# A nanobody for a bacterial OmpA family protein: grease beside charge

The target is an OmpA family protein from bacteria, possibly one domain of a longer chain. The site chosen on it poses a mixed chemical problem. One side is a greasy helical patch, built from Phe70, Ala73 and Leu74, with Glu69 at its edge. The other is a polar loop running from Phe24 to Thr28, where Arg26 brings positive charge and His27 and Thr28 offer hydrogen bonds. A binder has to satisfy both.

Target sequence: MPDAATKLQIQELLNKIQDAYFDFARHTLRPDAETALRANSKTLSEIIQQYPDFRLTVEGYCDERGSDEFNMALGDARAKQAKDYLVSLGLPGGQLKTVSYGKEKQVCTEHDEDCWQKNRRAHLTQAQ

The binder is a nanobody, numbered sequentially along the chain shown.

Starting binder sequence: EVQLVESGGGLVQAGGSLRLSCVASGIILGNRLVAWYRQPPGNERDWVATILGTVTDYADSVKGRFTVSRDNAKNTLYLQMNSLEPEDTATYYCWDDTLDIWGQGTLVTVSS

In the starting model, the binder's CDR2 covers the greasy side: Thr50, Val55 and Asp57 touch Phe70, while Leu52 rests on Ala73 and Leu74. Its CDR3 handles the loop: Trp95 lies against Arg26, and Asp97 and Asp100 both form salt bridges with it. All structures and outcomes here are computed, and no experiment has checked them.

## Trial 1: Leu33 to Trp

Logged: Leu33 to Trp. Predicted affinity for the target is much worse, so the starting design stays the current lead. Leu33, in CDR1, only grazes the target's Ala25, His27 and Leu74. With Trp the model no longer settles on a trustworthy pose, perhaps because the side chain is too bulky for this spot.

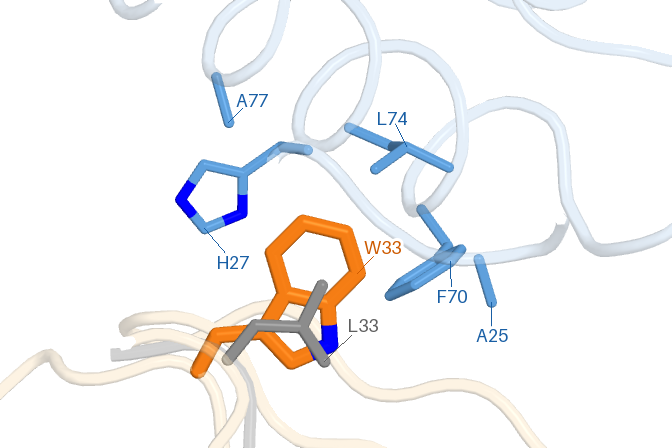
Leu33 to Trp near the target's Ala25, His27, Phe70, Leu74 and Ala77, with the old side chain gray, the new one orange and the target's residues blue. These views use one predicted model apiece and draw its polar contacts as dashes; only those that persist from model to model count as bonds in the text.

## Trial 2: Asp97 to Ala

Following Asp97 to Ala, the modelled complex shows severely impaired binding, and the lead is unchanged. Asp97, in CDR3, is the busiest residue in the starting interface: a salt bridge with Arg26, side-chain hydrogen bonds to His27 and Thr28, and backbone hydrogen bonds to Arg26 and Thr28. Ala has neither the charge nor the polar atoms for those side-chain bonds, which probably explains why the pose becomes unreliable.

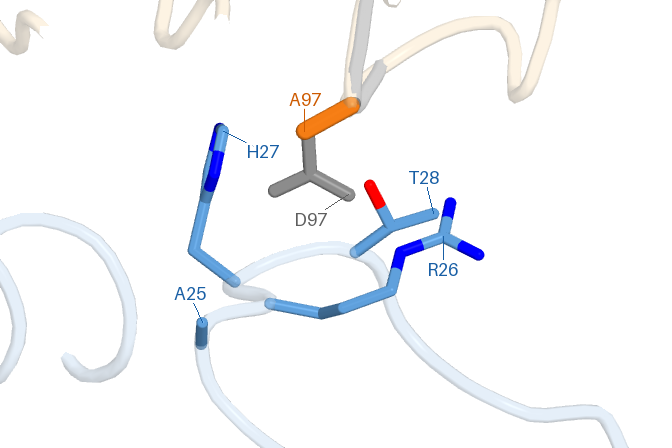
Asp97 to Ala, laid onto the earlier design's pose, near the target's Ala25, Arg26, His27 and Thr28.

## Trial 3: Leu33 to Gln

Here is the call for Leu33 to Gln: predicted binding is down, and the lead stays put. The swap trades a greasy side chain for a polar one of similar size. No dependable pose emerges, so there are no new contacts to read. The likely cost is the lost hydrophobic character.

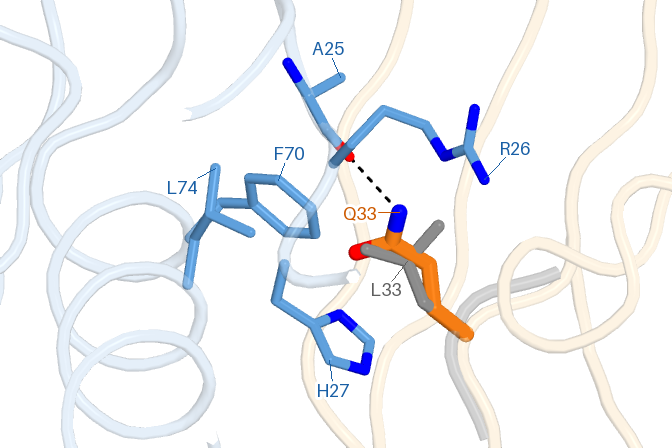
Leu33 to Gln near the target's Ala25, Arg26, His27, Phe70 and Leu74.

## Trial 4: Thr54 to Gly and Thr98 to Ile

With Thr54 to Gly and Thr98 to Ile together, the binder is likely poorer than the current lead, which is kept. Thr54, in CDR2, has no steady contact with the target; Thr98, in CDR3, lightly touches His27 and Thr28. The pose is uncertain with both in place, and this trial alone cannot say which swap matters more.

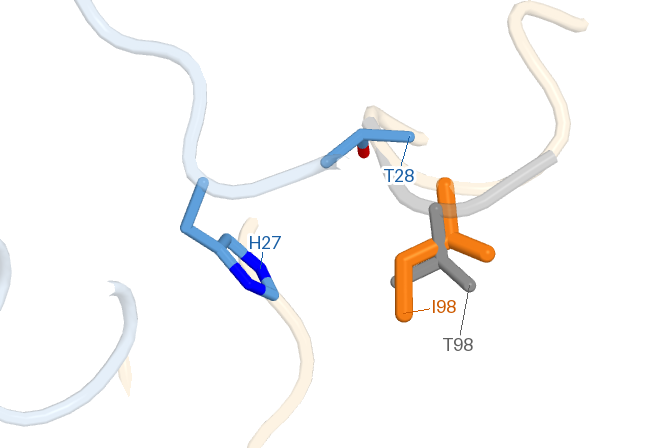
Thr98 to Ile near the target's His27 and Thr28.

## Trial 5: Leu33 to His

The short version for Leu33 to His: likely worse binding, with no change of lead. His is polar and ring-shaped, and it would sit close to the target's own His27. Again the model gives no pose worth trusting. As with Gln, swapping grease for polarity is a plausible cause.

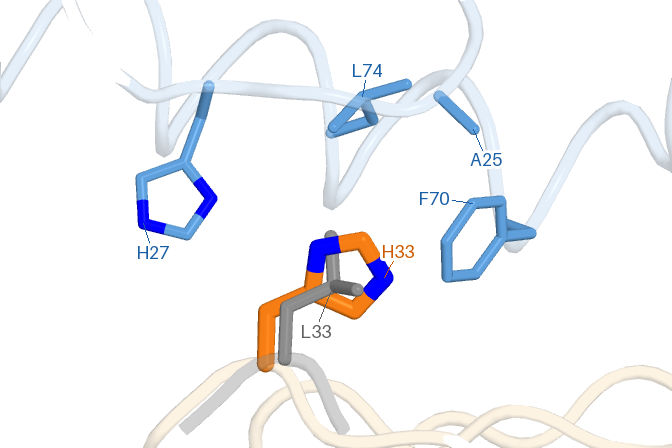
Leu33 to His near the target's Ala25, His27, Phe70 and Leu74.

## Trial 6: Asp97 to Thr

A note on Asp97 to Thr: it is predicted to weaken affinity for the target greatly, so the lead holds. Thr can still form hydrogen bonds, but it carries no charge and cannot make the salt bridge with Arg26. The binding pose is lost to confidence here too, which suggests that polarity alone is not enough at this position.

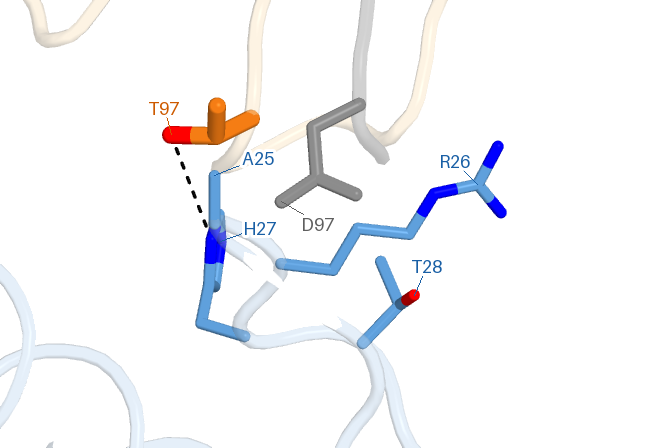
Asp97 to Thr near the target's Ala25, Arg26, His27 and Thr28.

## Trial 7: Asp100 to Glu

Logged: Asp100 to Glu. Predicted affinity improves, and this design becomes the current lead. The swap keeps the negative charge in CDR3 and lengthens the side chain. Glu100 now reaches the target's Thr28, although its salt bridge with Arg26 is absent from this model. Nearby, the binder's Trp47 gains contact with Phe24, and Asp97 trades a backbone hydrogen bond to Arg26 for a side-chain one to the backbone of Thr28. The extra reach may be what helps.

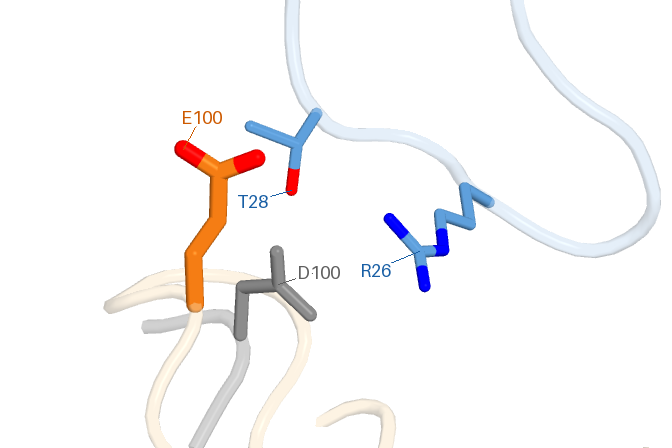
Asp100 to Glu near the target's Arg26 and Thr28.

## Trial 8: Leu52 to Ile

Following Leu52 to Ile, the modelled complex shows improved binding, and the swap is carried forward. Leu52, in CDR2, rests on the target's Ala73 and Leu74. Ile52 keeps both and adds Phe70. The two side chains are equally greasy but differently shaped, so the gain plausibly comes from a better fit to the helix.

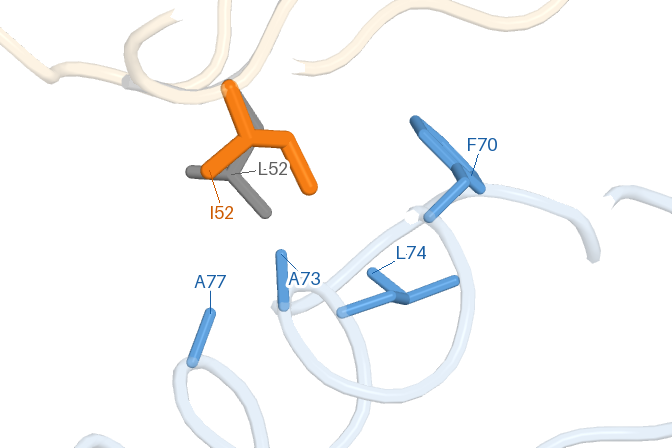
Leu52 to Ile near the target's Phe70, Ala73, Leu74 and Ala77.

## Trial 9: Leu33 to Ala

Here is the call for Leu33 to Ala: predicted binding is sharply down, and the lead remains. In the current lead, Leu33 sits firmly against His27, and Ala33 is too small to do more than brush it. The binder's Tyr37 gains a hydrogen bond to Arg26, but Asp97 and Glu100 both lose the salt bridges they make with that residue in the lead's model. The lost bulk at position 33 may be what unsettles them.

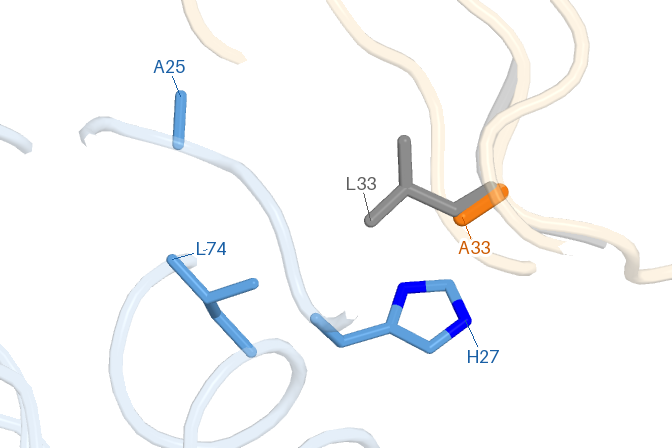
Leu33 to Ala near the target's Ala25, His27 and Leu74.

## Trial 10: Leu33 to Asp and Thr56 to Ser

Leu33 to Asp with Thr56 to Ser likely makes a far poorer binder than the current lead, which stays. Asp33 still touches His27 and even gains a hydrogen bond to it. Position 56, in CDR2, brushes Phe70 before and after. Glu100 loses its salt bridge with Arg26, a possible contributor, but the pair cannot be separated here.

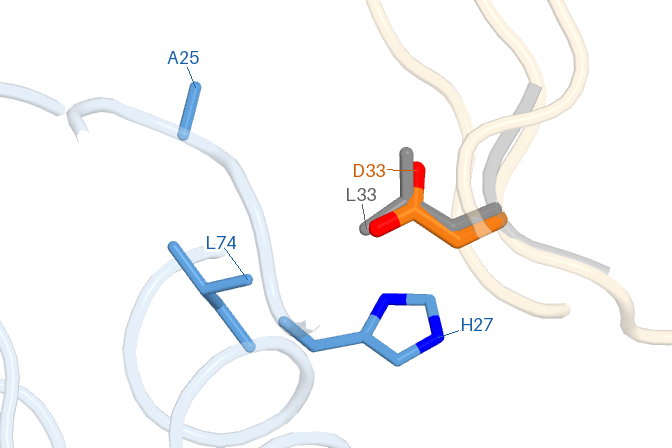
Leu33 to Asp near the target's Ala25, His27 and Leu74.

## Trial 11: Leu33 to Asp

The short version for Leu33 to Asp alone: likely much worse binding, and no new lead. Asp33 again gains its hydrogen bond to His27, Val55 adds contact with Ala73, and Asp57 forms a hydrogen bond to the backbone of Ser67. Only Thr98's hydrogen bond to His27 disappears. The contact tally does not explain so large a drop; the cost of placing a charge where a greasy side chain sat is one possibility. Asp33 is evidently enough to produce it without the change at 56.

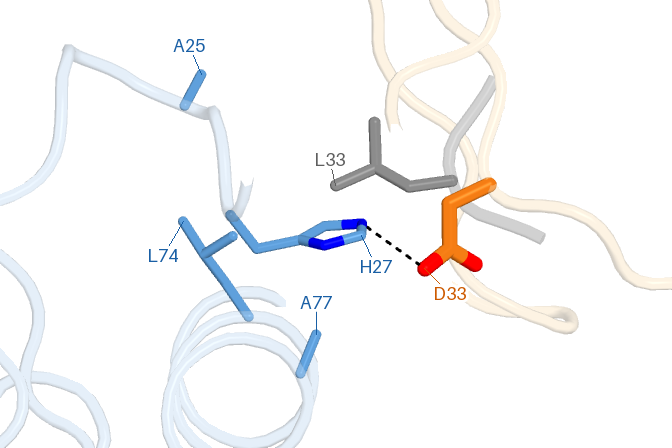
Leu33 to Asp near the target's Ala25, His27, Leu74 and Ala77.

## Trial 12: Asp57 to Phe

A note on Asp57 to Phe: it is predicted to improve affinity for the target, and it joins the current lead. Asp57, in CDR2, touches only Phe70. Phe57 keeps that contact and adds Phe24, Arg65 and Gly66. A large aromatic side chain suits a spot between two target phenylalanines better than a small charged one, which likely accounts for the gain.

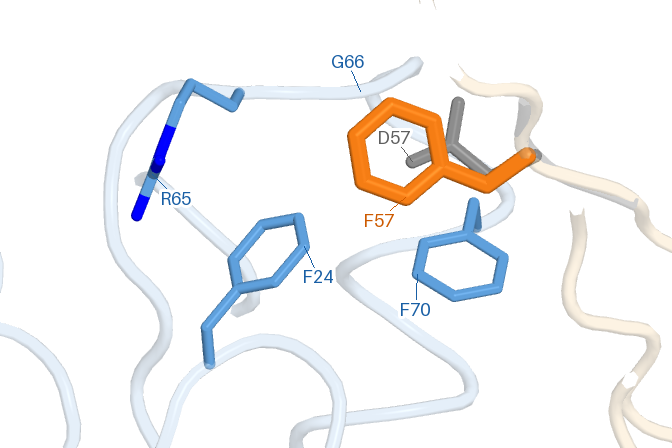
Asp57 to Phe near the target's Phe24, Arg65, Gly66 and Phe70.

## Trial 13: Asp97 to Asn

Logged: Asp97 to Asn. Predicted affinity is about the same, and the current lead is retained. The tie is deceptive, though, because the binder adopts a different pose. Asn97 now hydrogen-bonds to the target's Ser41 and to the backbone of Leu89, away from Arg26. Asn lacks the charge for the old salt bridge, which may be why the original arrangement is not kept. The result says little about Asn at the intended site.

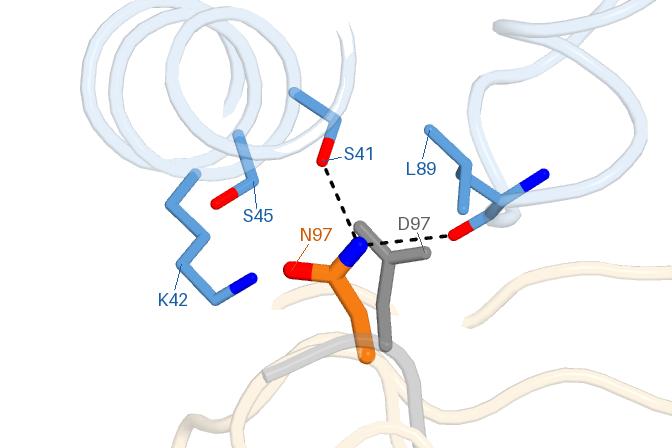
Asp97 to Asn in its new pose, with the old binder laid on, near the target's Ser41, Lys42, Ser45 and Leu89.

## Trial 14: Phe57 to Tyr

Following Phe57 to Tyr, the modelled complex shows severely impaired binding, so Phe57 stays in the lead. Tyr is Phe plus a hydroxyl group, yet no reliable pose survives. That added polarity may sit badly among Phe57's neighbors, but with no trustworthy contacts to compare, the size of the drop remains unexplained.

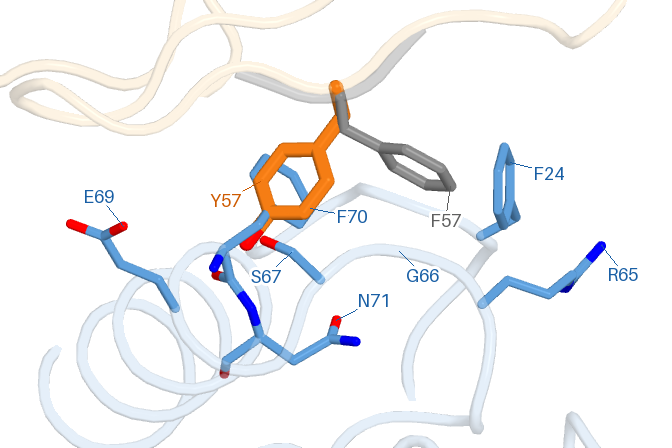
Phe57 to Tyr, laid onto the earlier design's pose, near the target's Phe24, Arg65, Gly66, Ser67, Glu69, Phe70 and Asn71.

## Trial 15: Thr98 to Ile

Here is the call for Thr98 to Ile alone: predicted binding is far down, and the lead is unchanged. In the current lead, Thr98 hydrogen-bonds to the target's His27. Ile cannot, since its side chain is purely greasy, and the pose is no longer dependable. The swap is therefore harmful by itself in this lead, which makes it a plausible culprit in the earlier pairing with Gly54, though that was a different background.

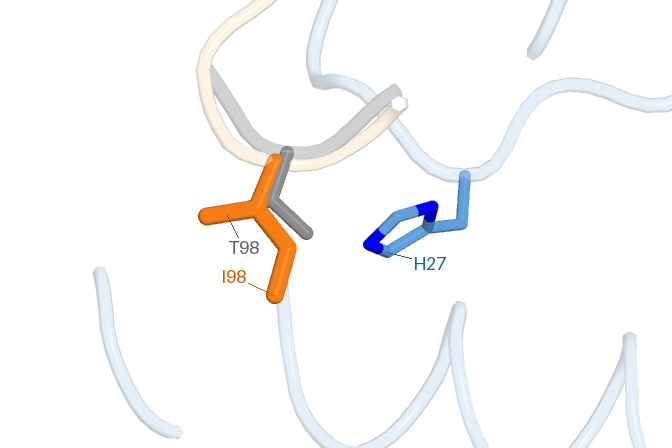
Thr98 to Ile, laid onto the earlier design's pose, near the target's His27.

## Trial 16: Val34 to Leu and Trp95 to Phe

Val34 to Leu with Trp95 to Phe likely makes a better binder than the current lead, and both swaps are adopted. Val34, in CDR1, has no steady contact with the target, and neither does Leu34. In CDR3, Phe95 keeps Trp95's place against Arg26 with a smaller aromatic ring. The contacts barely change, so they do not explain the gain, and neither swap can claim it alone.

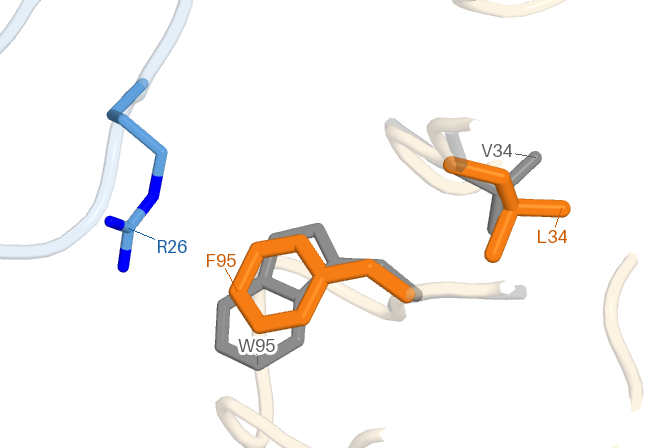
Val34 to Leu and Trp95 to Phe near the target's Arg26.

## The final design

The last lead is the overall best, predicted to bind far better than the starting design. It carries Leu34, Ile52, Phe57, Phe95 and Glu100, and its modelled interface is confident. Glu100 both touches Thr28 and forms a salt bridge with Arg26.

Final binder sequence: EVQLVESGGGLVQAGGSLRLSCVASGIILGNRLLAWYRQPPGNERDWVATIIGTVTFYADSVKGRFTVSRDNAKNTLYLQMNSLEPEDTATYYCFDDTLEIWGQGTLVTVSS

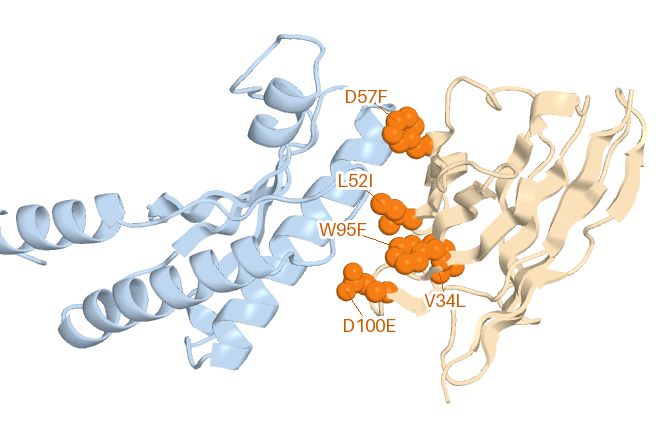
The whole final complex, target pale blue and binder pale orange, with side chains that differ from the start shown as orange spheres.

## What this target wants from a binder

The predictions favor a binder with a greasy CDR2 and a negatively charged CDR3. Against the helix, position 52 favors a branched greasy side chain, with Ile ahead of Leu. Position 57 favors Phe, which spans Phe24 to Phe70; Asp is weaker there, and Tyr is to be avoided.

Facing the loop, position 97 favors Asp, which pairs with Arg26 while bonding to His27 and Thr28. Ala and Thr fare badly, and Asn holds its level only in another pose. Position 100 favors Glu over Asp: same charge, longer reach. Position 98 favors Thr, whose hydrogen bond to His27 is lost with Ile.

Position 33 favors Leu. Trp, Gln, His, Ala and Asp are all predicted to be worse, so a medium-sized greasy side chain seems to be needed, and a new hydrogen bond to His27 does not make up for losing it. Position 95 accepts Phe against Arg26, but its share of the last gain is unresolved because Leu34 arrived with it. Thr50 and Val55 also touch Phe70 throughout the leads, but no trial changes them, so their importance remains open.